The target is an HTH marR-type domain-containing protein from Paenibacillaceae.

Target sequence: MVLLSFDLDNYIDRIESVWTRSFRKVKSELMHHQELGLTGPQFHTLMLIAKKSNCNVSYLADKLEVKPSAITVMVDRLVQSGFVERRHDEQDRRAVLLSVTERGAEVLAEARKKSREVLKTHLSVLSQQELEMMITILEKLSNNSKADEER

Starting minibinder sequence: MSEFMKDLGEFLYYLSLVRGEDPEDLPLAAAIYNAAKLPAIESGEEEGDPDLYRQLYEAAKRRYEEKRRAQ

Backbone model:
């Protein structure tokens, strides 16, 4: 147990308050994918389909740890919206594979580009010195956690 | 759950998605996101399948507990 010479609870309250004011706007702008017609789980599923060759419902259900029926409903909506397509495996016609459409790929790329722009805009109010200081502080917190693990 | 923890969890979840990273590496953030959506989904204010969001929440919670025990 380490005793501090100042009131850490006061600083915790202030950090939480500043976070709320400063990052609420960033969070809302990062939710831009909802304006593109995707929920969070739909966006996540689209990303998984884009990354996995020979993707199917069973893989998604296992990966997300949900029932296949819930995945099937969500995939149906992604297909209906034009972001995902189904095809039969040429070597096993009973196997249904999923792939991202050209429109689905564009939506993923647009979301990633927009998020980068949002972060750059909000960080641009900081000087280079302030950015380096922030990195240094975060590294100090990370190293303290690592030092505790070595004990 | 405090408003700070909800804001942070949702921020980390969205950040993971838009960076092309798996939010499963941040299971607490994933649990917070899915739990925060349920009231609006259940009331019909937002479109969605409440059963899906409950399952995603429970899966994220299980992963968080497993990750914590492994440490």
């Amino acid at each position: 147990m380490v005793l501090l010479s100042f009131d850490l609870d006061n600083y915790i309250d202030r950090i939480e308050s500043v976070w709320t004011r400063s990052f609420r706007k960033v969070k809302s702008e990062l939710m831009h994918h909802q304006e593109l017609g995707l929920t969070g789980p739909q966006f996540h599923t689209l990303m998984l389909i884009a990354k996995k060759s020979n993707c199917n419902v069973s893989y998604l259900a296992d990966k997300l740890e949900v029932k296949p029926s819930a995945i099937t409903v969500m995939v149906d909506r992604l297909v209906q919206s034009g972001f995902v397509e189904r095809r039969h495996d040429e070597q096993d016609r009973r196997a249904v594979l999923l792939s991202v459409t050209e429109r689905g790929a564009e939506v993923l790329a647009e979301a990633r580009k927009k998020s980068r722009e949002v972060l750059k805009t909000h960080l641009s109010v900081l000087s280079q010195q302030e950015l380096e200081m922030m990195i240094t502080i975060l590294e100090k917190l990370s190293n303290n956690s690592k030092a505790d693990e070595e004990r | 759950m405090s408003e700070f923890m909800k804001d942070l969890g949702e921020f980390l979840y969205y950040l993971s998605l838009v960076r092309g990273e798996d939010p499963e590496d941040l299971p607490l953030a994933a649990a917070i996101y899915n739990a925060a959506k349920l009231p609006a989904i259940e009331s019909g204010e937002e479109e969605g399948d409440p059963d899906l969001y409950r399952q995603l929440y429970e899966a994220a919670k299980r992963r968080y507990e497993e990750k914590r025990r492994a440490q």

All structures and binding outcomes here are computational predictions, and none has been measured.

## Mutant 1

Q: If we make V18->L, E46->D and L52->F in the starting binder, our first template, do we lose predicted affinity?

A: Yes, predicted affinity falls sharply. In the template, V18 (helix 1) rests on target S115, L52 (helix 3) meets target V66 and M74, and loop residue E46 has no lasting contact. The mutant has no reliable docked model, so the cause is unclear.

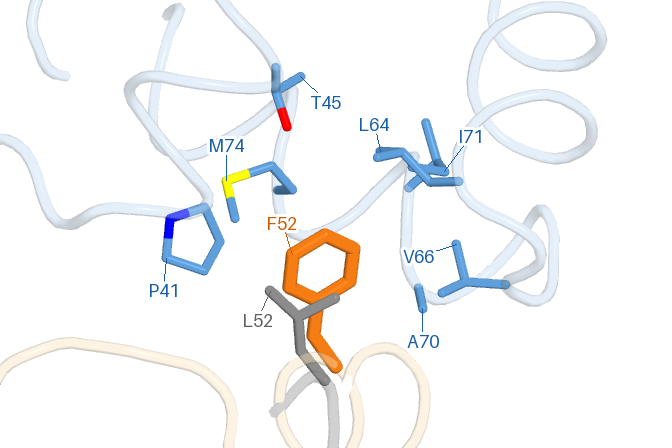
L52->F near target P41, V66 and M74, with the old side chain gray, the new one orange and target residues blue. Each close-up shows one of several predicted models, with close polar atoms joined by dashes; the text goes by what most predictions agree on, which may be fewer bonds.

## Mutant 2

Q: What do K6->I, G48->A and L52->F do to the interaction?

A: They loosen it greatly in the prediction, leaving no trustworthy pose. Neither K6 (helix 1) nor G48 (loop) steadily touches the target in the template. L52->F recurs from mutant 1, but cannot be singled out.

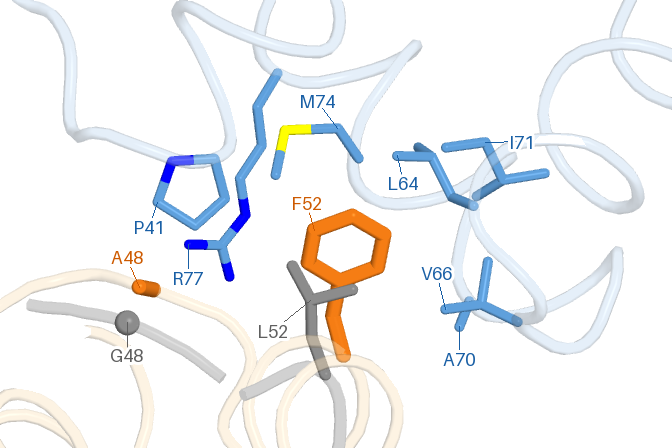
L52->F and G48->A with target V66, M74 and R77.

## Mutant 3

Q: Is modelled binding impaired by E10->Q, E46->D and G48->A?

A: Yes, predicted binding is badly impaired, and the pose is again uncertain. E10->Q removes the helix 1 charge that pairs with target K27, while the other two mutations alter a loop with no steady target contact. Any of them could contribute.

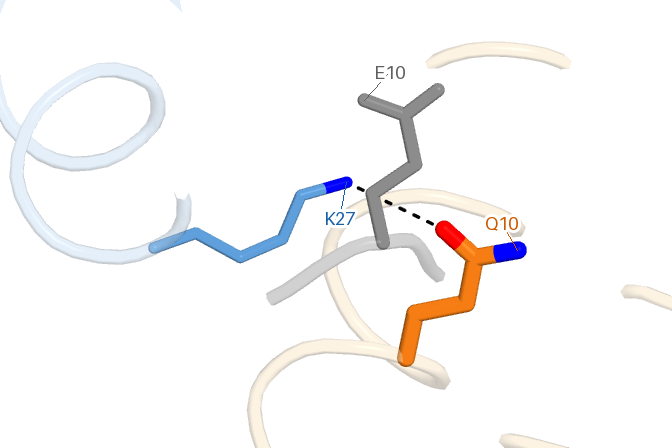
E10->Q beside target K27.

## Mutant 4

Q: Is the mutant with E10->Q, Y14->E and L52->F predicted to bind less well than the template?

A: No, comparable binding is predicted, and the template stays. Q10 replaces the salt bridge to target K27 with a hydrogen bond. In helix 1, E14 keeps the tyrosine's packing on target M31 and H33 but hydrogen-bonds to H33 instead of Q34. The larger F52 additionally reaches target P41, A70 and I71, while binder Y33 lets go of target G40. Gains and losses may cancel.

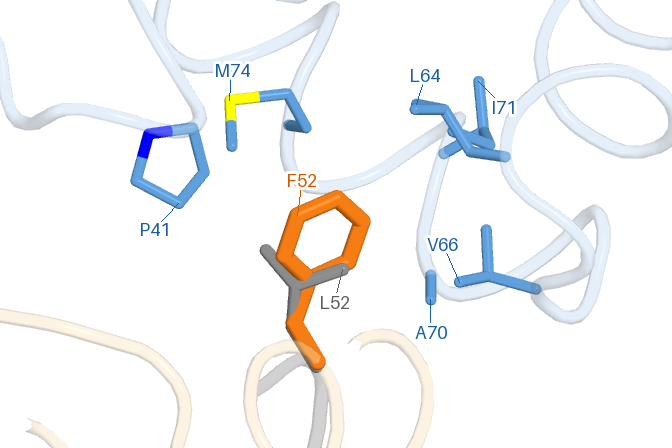
L52->F among target P41, V66, A70, I71 and M74.

## Mutant 5

Q: Do we lose predicted affinity by making L15->F, E21->K and D22->E?

A: Yes, computed affinity falls. F15 (helix 1) packs on target L119, which leucine only grazes. In the following loop, K21 brushes target M47, and E22 trades the aspartate's salt bridge with target K63 for one with K51. Hydrogen bonds from binder Y14 and R63 also vanish, so the losses may outweigh the added packing.

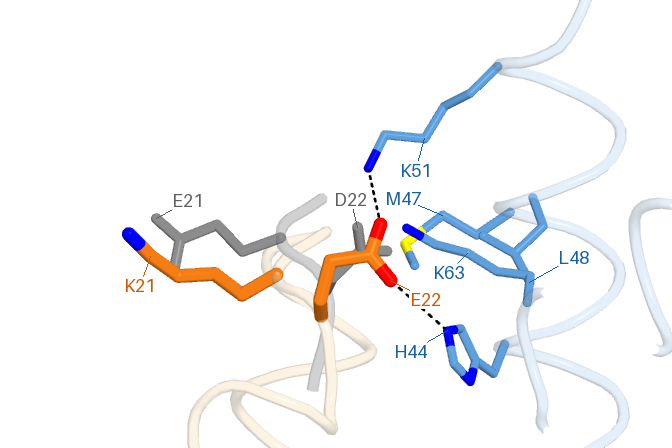
D22->E and E21->K near target M47, K51 and K63.

## Mutant 6

Q: How do E10->Q, Y14->E and V18->L affect the interaction?

A: They are predicted to tighten it greatly, and this mutant becomes the template. Where V18 packs only on target S115, L18 also reaches L30, H32, A111 and K114, with a backbone hydrogen bond to R112. E14 lies against target L30 and M31 and hydrogen-bonds to H33. Q10 barely meets target K27, and binder Y33 loses its hold on target G40.

Leucine plausibly fills space that valine leaves empty. Yet it is also present in mutant 1, so the credit belongs to the combination.

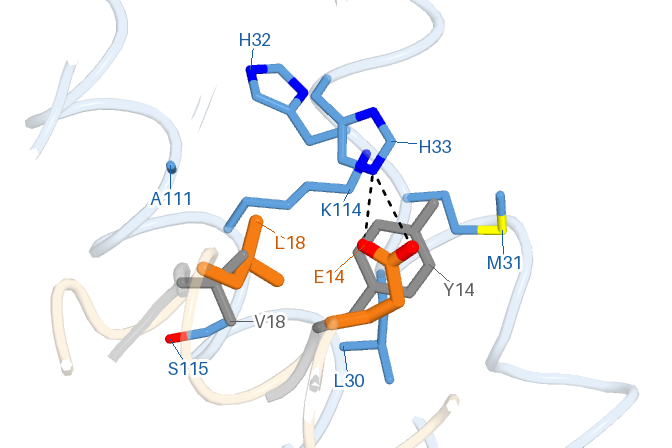
V18->L and Y14->E with target L30, M31, H32, H33, A111, K114 and S115.

## Mutant 7

Q: Does L26->S impair computed binding?

A: Yes, severely, according to the prediction. Neither side chain at this loop position steadily contacts the target, but binder L18 loses target H32 and its backbone bond to R112. Perhaps the hydrophobic L26 supports the binder's own fold and so helps position helix 1.

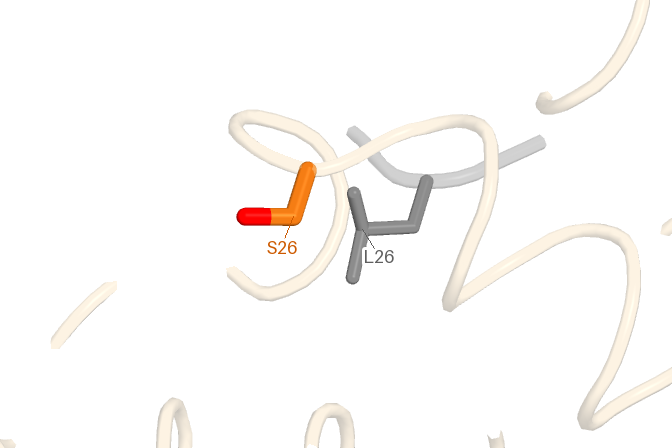
L26->S, with no target residue close enough to draw.

## Mutant 8

Q: Is the G48->A mutant expected to bind less well than the template?

A: Yes, it is predicted to bind much more weakly. The new methyl group only grazes target R77. Binder Y33 regains target G40, but F11 shifts from target F23 to K27, and L18 loses target H32. Glycine may allow a loop shape that alanine strains, which could also bear on mutants 2 and 3.

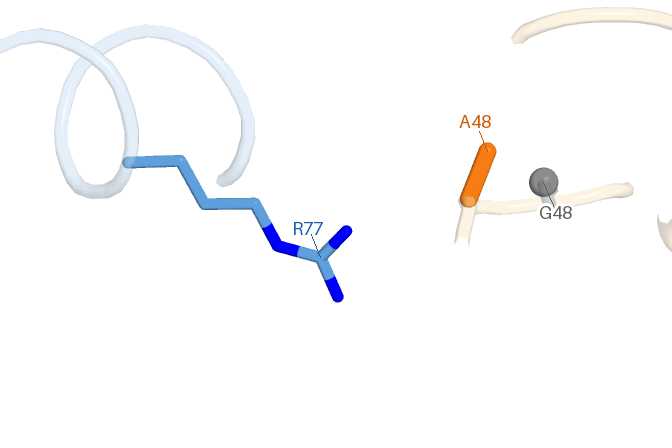
G48->A near target R77.

## Mutant 9

Q: If we make R19->P, do we lose predicted affinity?

A: Yes, modelled affinity drops steeply. R19, at the end of helix 1, lightly touches target R112 and S115. Proline packs on R112 and new polar contacts form nearby, but binder L17 loses target G40, and L18 loses target L30 and H32. Lacking a backbone NH, proline probably distorts the turn that holds these leucines.

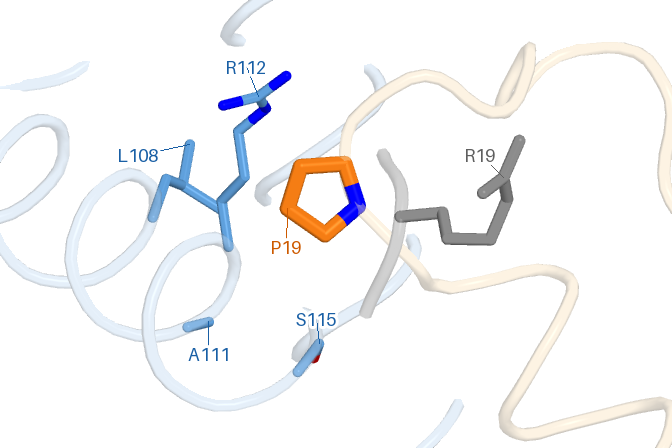
R19->P near target A111, R112 and S115.

## Mutant 10

Q: What does E3->Q do to the interaction?

A: It tightens the predicted interaction, and the mutation joins the template. Both side chains, early in helix 1, merely skim target R24. The mutation removes a negative charge, but the contacts do not explain the gain.

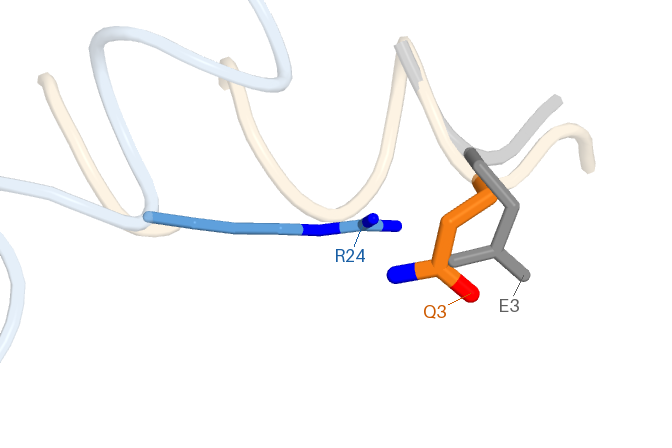
E3->Q beside target R24.

## Mutant 11

Q: Is modelled binding impaired by L17->Q, E21->K and E24->L?

A: Yes, predicted binding suffers heavily, and no dependable pose emerges. In the template, L17 (helix 1) nestles against target G40, F43, H44 and M47, while loop residues E21 and E24 lie by target M47 and H44 respectively. Polar glutamine likely suits that largely hydrophobic patch poorly, though its effect is not isolated.

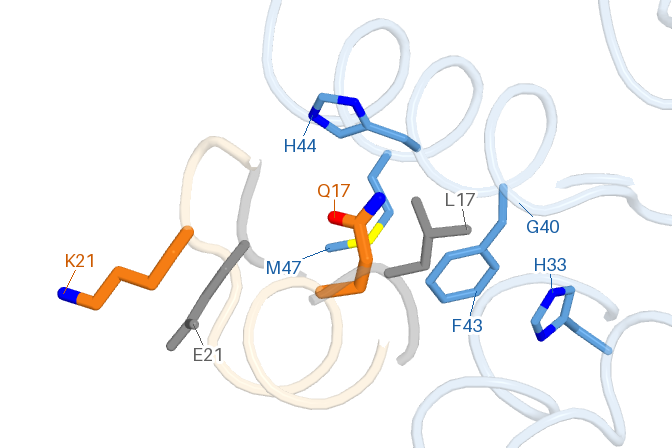
L17->Q and E21->K with target G40, F43, H44 and M47.

## Mutant 12

Q: Is the mutant with E21->K alone predicted to bind less well than the template?

A: Yes, its predicted binding is far weaker. Glutamate grazes target M47, whereas lysine also approaches target K51, where like charges may repel. Helix 1 contacts rearrange too: binder D7 and Q10 leave target F23, and L8 moves from target W19 to F23. This mutation may therefore contribute to the results of mutants 5 and 11.

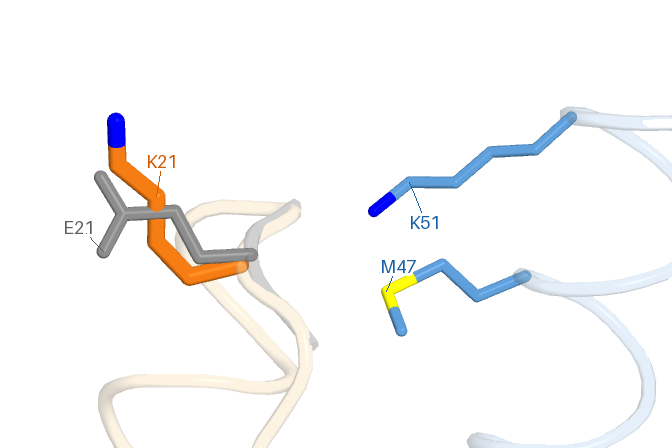
E21->K near target M47 and K51.

## Mutant 13

Q: Does making E14->D cost us computed affinity?

A: Yes, predicted affinity falls a long way. E14 packs along target L30, M31 and H33 and hydrogen-bonds to H33, whereas D14 only skims M31 and Q34. Binder Q10 and L18 also lose packing. With the charge unchanged, the likely problem is aspartate's shorter reach, perhaps compounded by its poorer fit in helices.

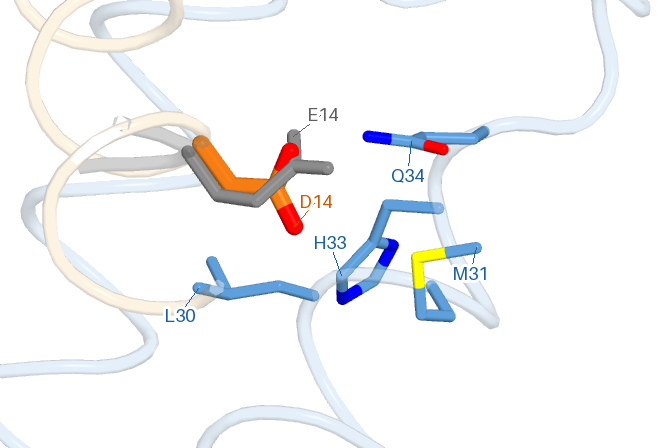
E14->D with target L30, M31, H33 and Q34.

## Mutant 14

Q: What becomes of the interaction with F11->M, Y13->N and E24->L?

A: It loosens greatly in the prediction, and the mutant cannot be placed reliably. In the template, helix 1 residues F11 and Y13 cover target W19, F23 and L30, and target G40, respectively, while E24 rests on target H44. Losing both aromatic rings may remove important packing, but the mutations cannot be separated.

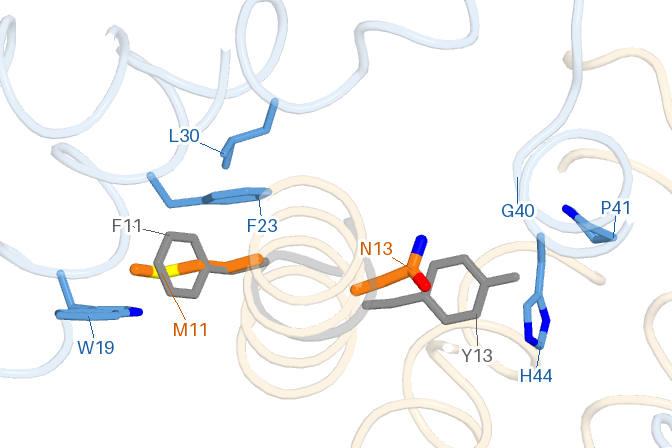
F11->M and Y13->N laid onto the template's pose, near target W19, F23, L30 and G40.

## Mutant 15

Q: Is predicted binding impaired by the reversion Q10->E?

A: Yes, computed binding is impaired. Like glutamine, glutamate packs on target F23, and it also touches K27, but without the starting design's salt bridge. An unpaired charge beside an aromatic ring may be costly, favoring the neutral amide in this template.

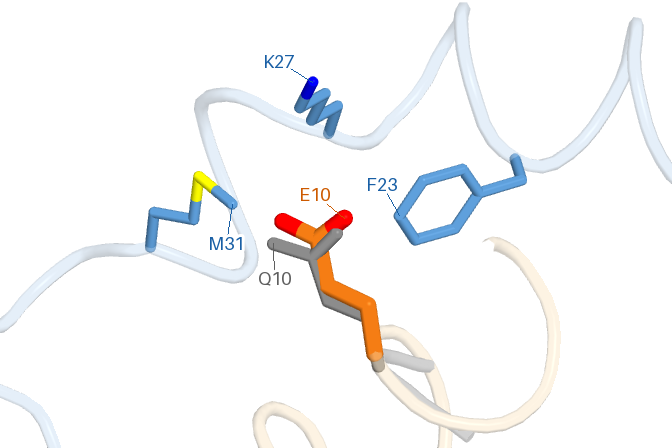
Q10->E beside target F23 and K27.

## Mutant 16

Q: Is the mutant with L52->F alone expected to bind less well than the template?

A: Yes, its modelled binding is much weaker. The ring keeps target V66 and M74 and adds P41, A70 and I71, and binder E47 gains a salt bridge to target R77. However, binder L18 loses target H32. The extra bulk may shift how the binder sits, although mutant 4 tolerates it in a different background.

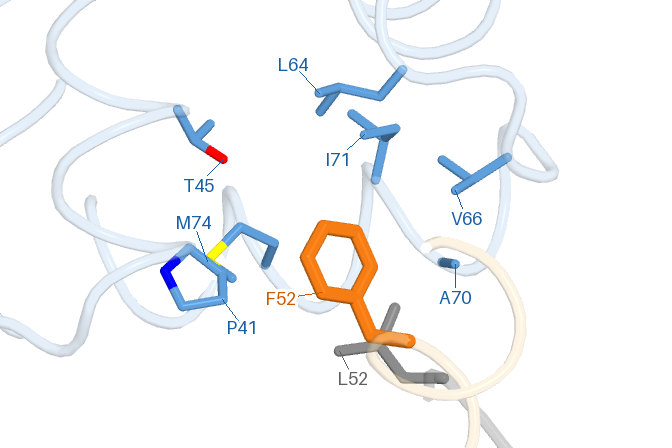
L52->F against target P41, V66, A70, I71 and M74.

## Mutant 17

Q: If we make E14->V, Y33->S and Q55->Y, do we lose modelled affinity?

A: Yes, predicted affinity plunges, with no credible pose. Valine cannot make E14's side-chain hydrogen bond to target H33. In the template, Y33 (helix 2) just brushes target G40, and Q55 (helix 3) packs on target V66 and K67, hydrogen-bonding to the K67 backbone. Which change matters most is unresolved.

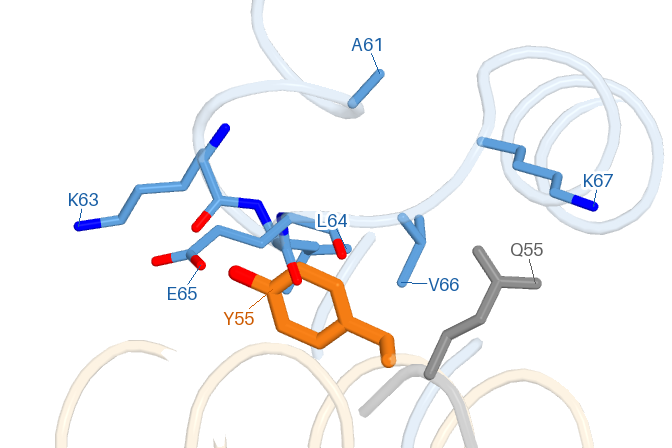
Q55->Y laid onto the template's pose, near target E65, V66 and K67.

## Mutant 18

Q: What does E42->S do to the interaction?

A: It is predicted to loosen it greatly. Neither residue at this helix 2 position holds a target contact. Still, binder D7 and Q10 move from target F23 to K27, and F11 loses target W19. An indirect effect on the fold is possible, as serine is a weaker helix former.

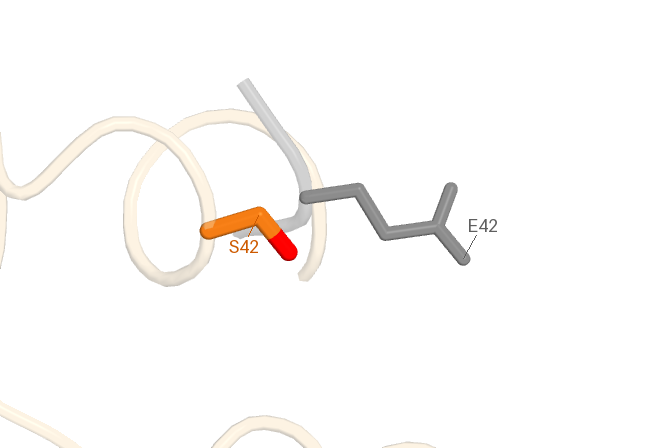
E42->S, with no target residue near enough to draw.

## What the target wants

The best design is mutant 10, which carries E3->Q, E10->Q, Y14->E and V18->L and is predicted to bind far better than the start.

Final sequence: MSQFMKDLGQFLYELSLLRGEDPEDLPLAAAIYNAAKLPAIESGEEEGDPDLYRQLYEAAKRRYEEKRRAQ

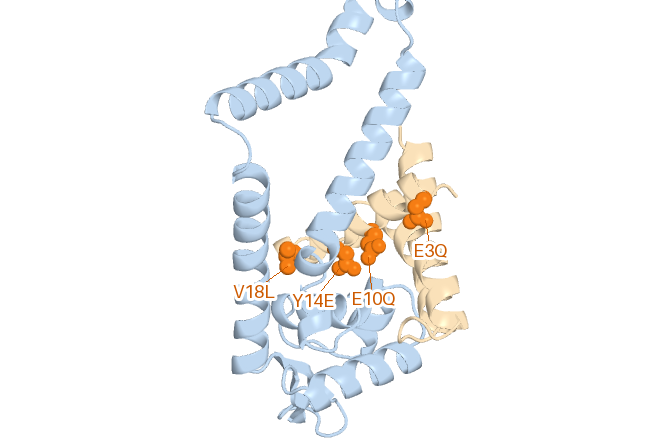
The final complex, with the target pale blue, the binder pale orange and side chains that differ from the start as orange spheres.

The predictions favor a hydrophobic face on binder helix 1. F4, L8 and F11 cover target W19, with F11 also reaching F23 and L30. L17 sits on target F43, H44 and M47, and L18 lies between target L30, H32 and the A111 to S115 stretch. Around this face they prefer neutral glutamine at binder positions 3 and 10, and the reach of glutamate over aspartate at 14.

Helix 3 supplies another modelled foothold, with L52 and L56 against target V66 and Q55 bonding to the target K67 backbone. Binder D7 and D22 pair with target R24 and K63, and binder R62 and R63 with target E65, though none of these pairs is tested alone.

The predictions disfavor proline at binder position 19, lysine at 21 and, in the improved template, phenylalanine at 52. They also favor keeping L26, E42 and G48, which make no steady target contact but may hold the binder in shape.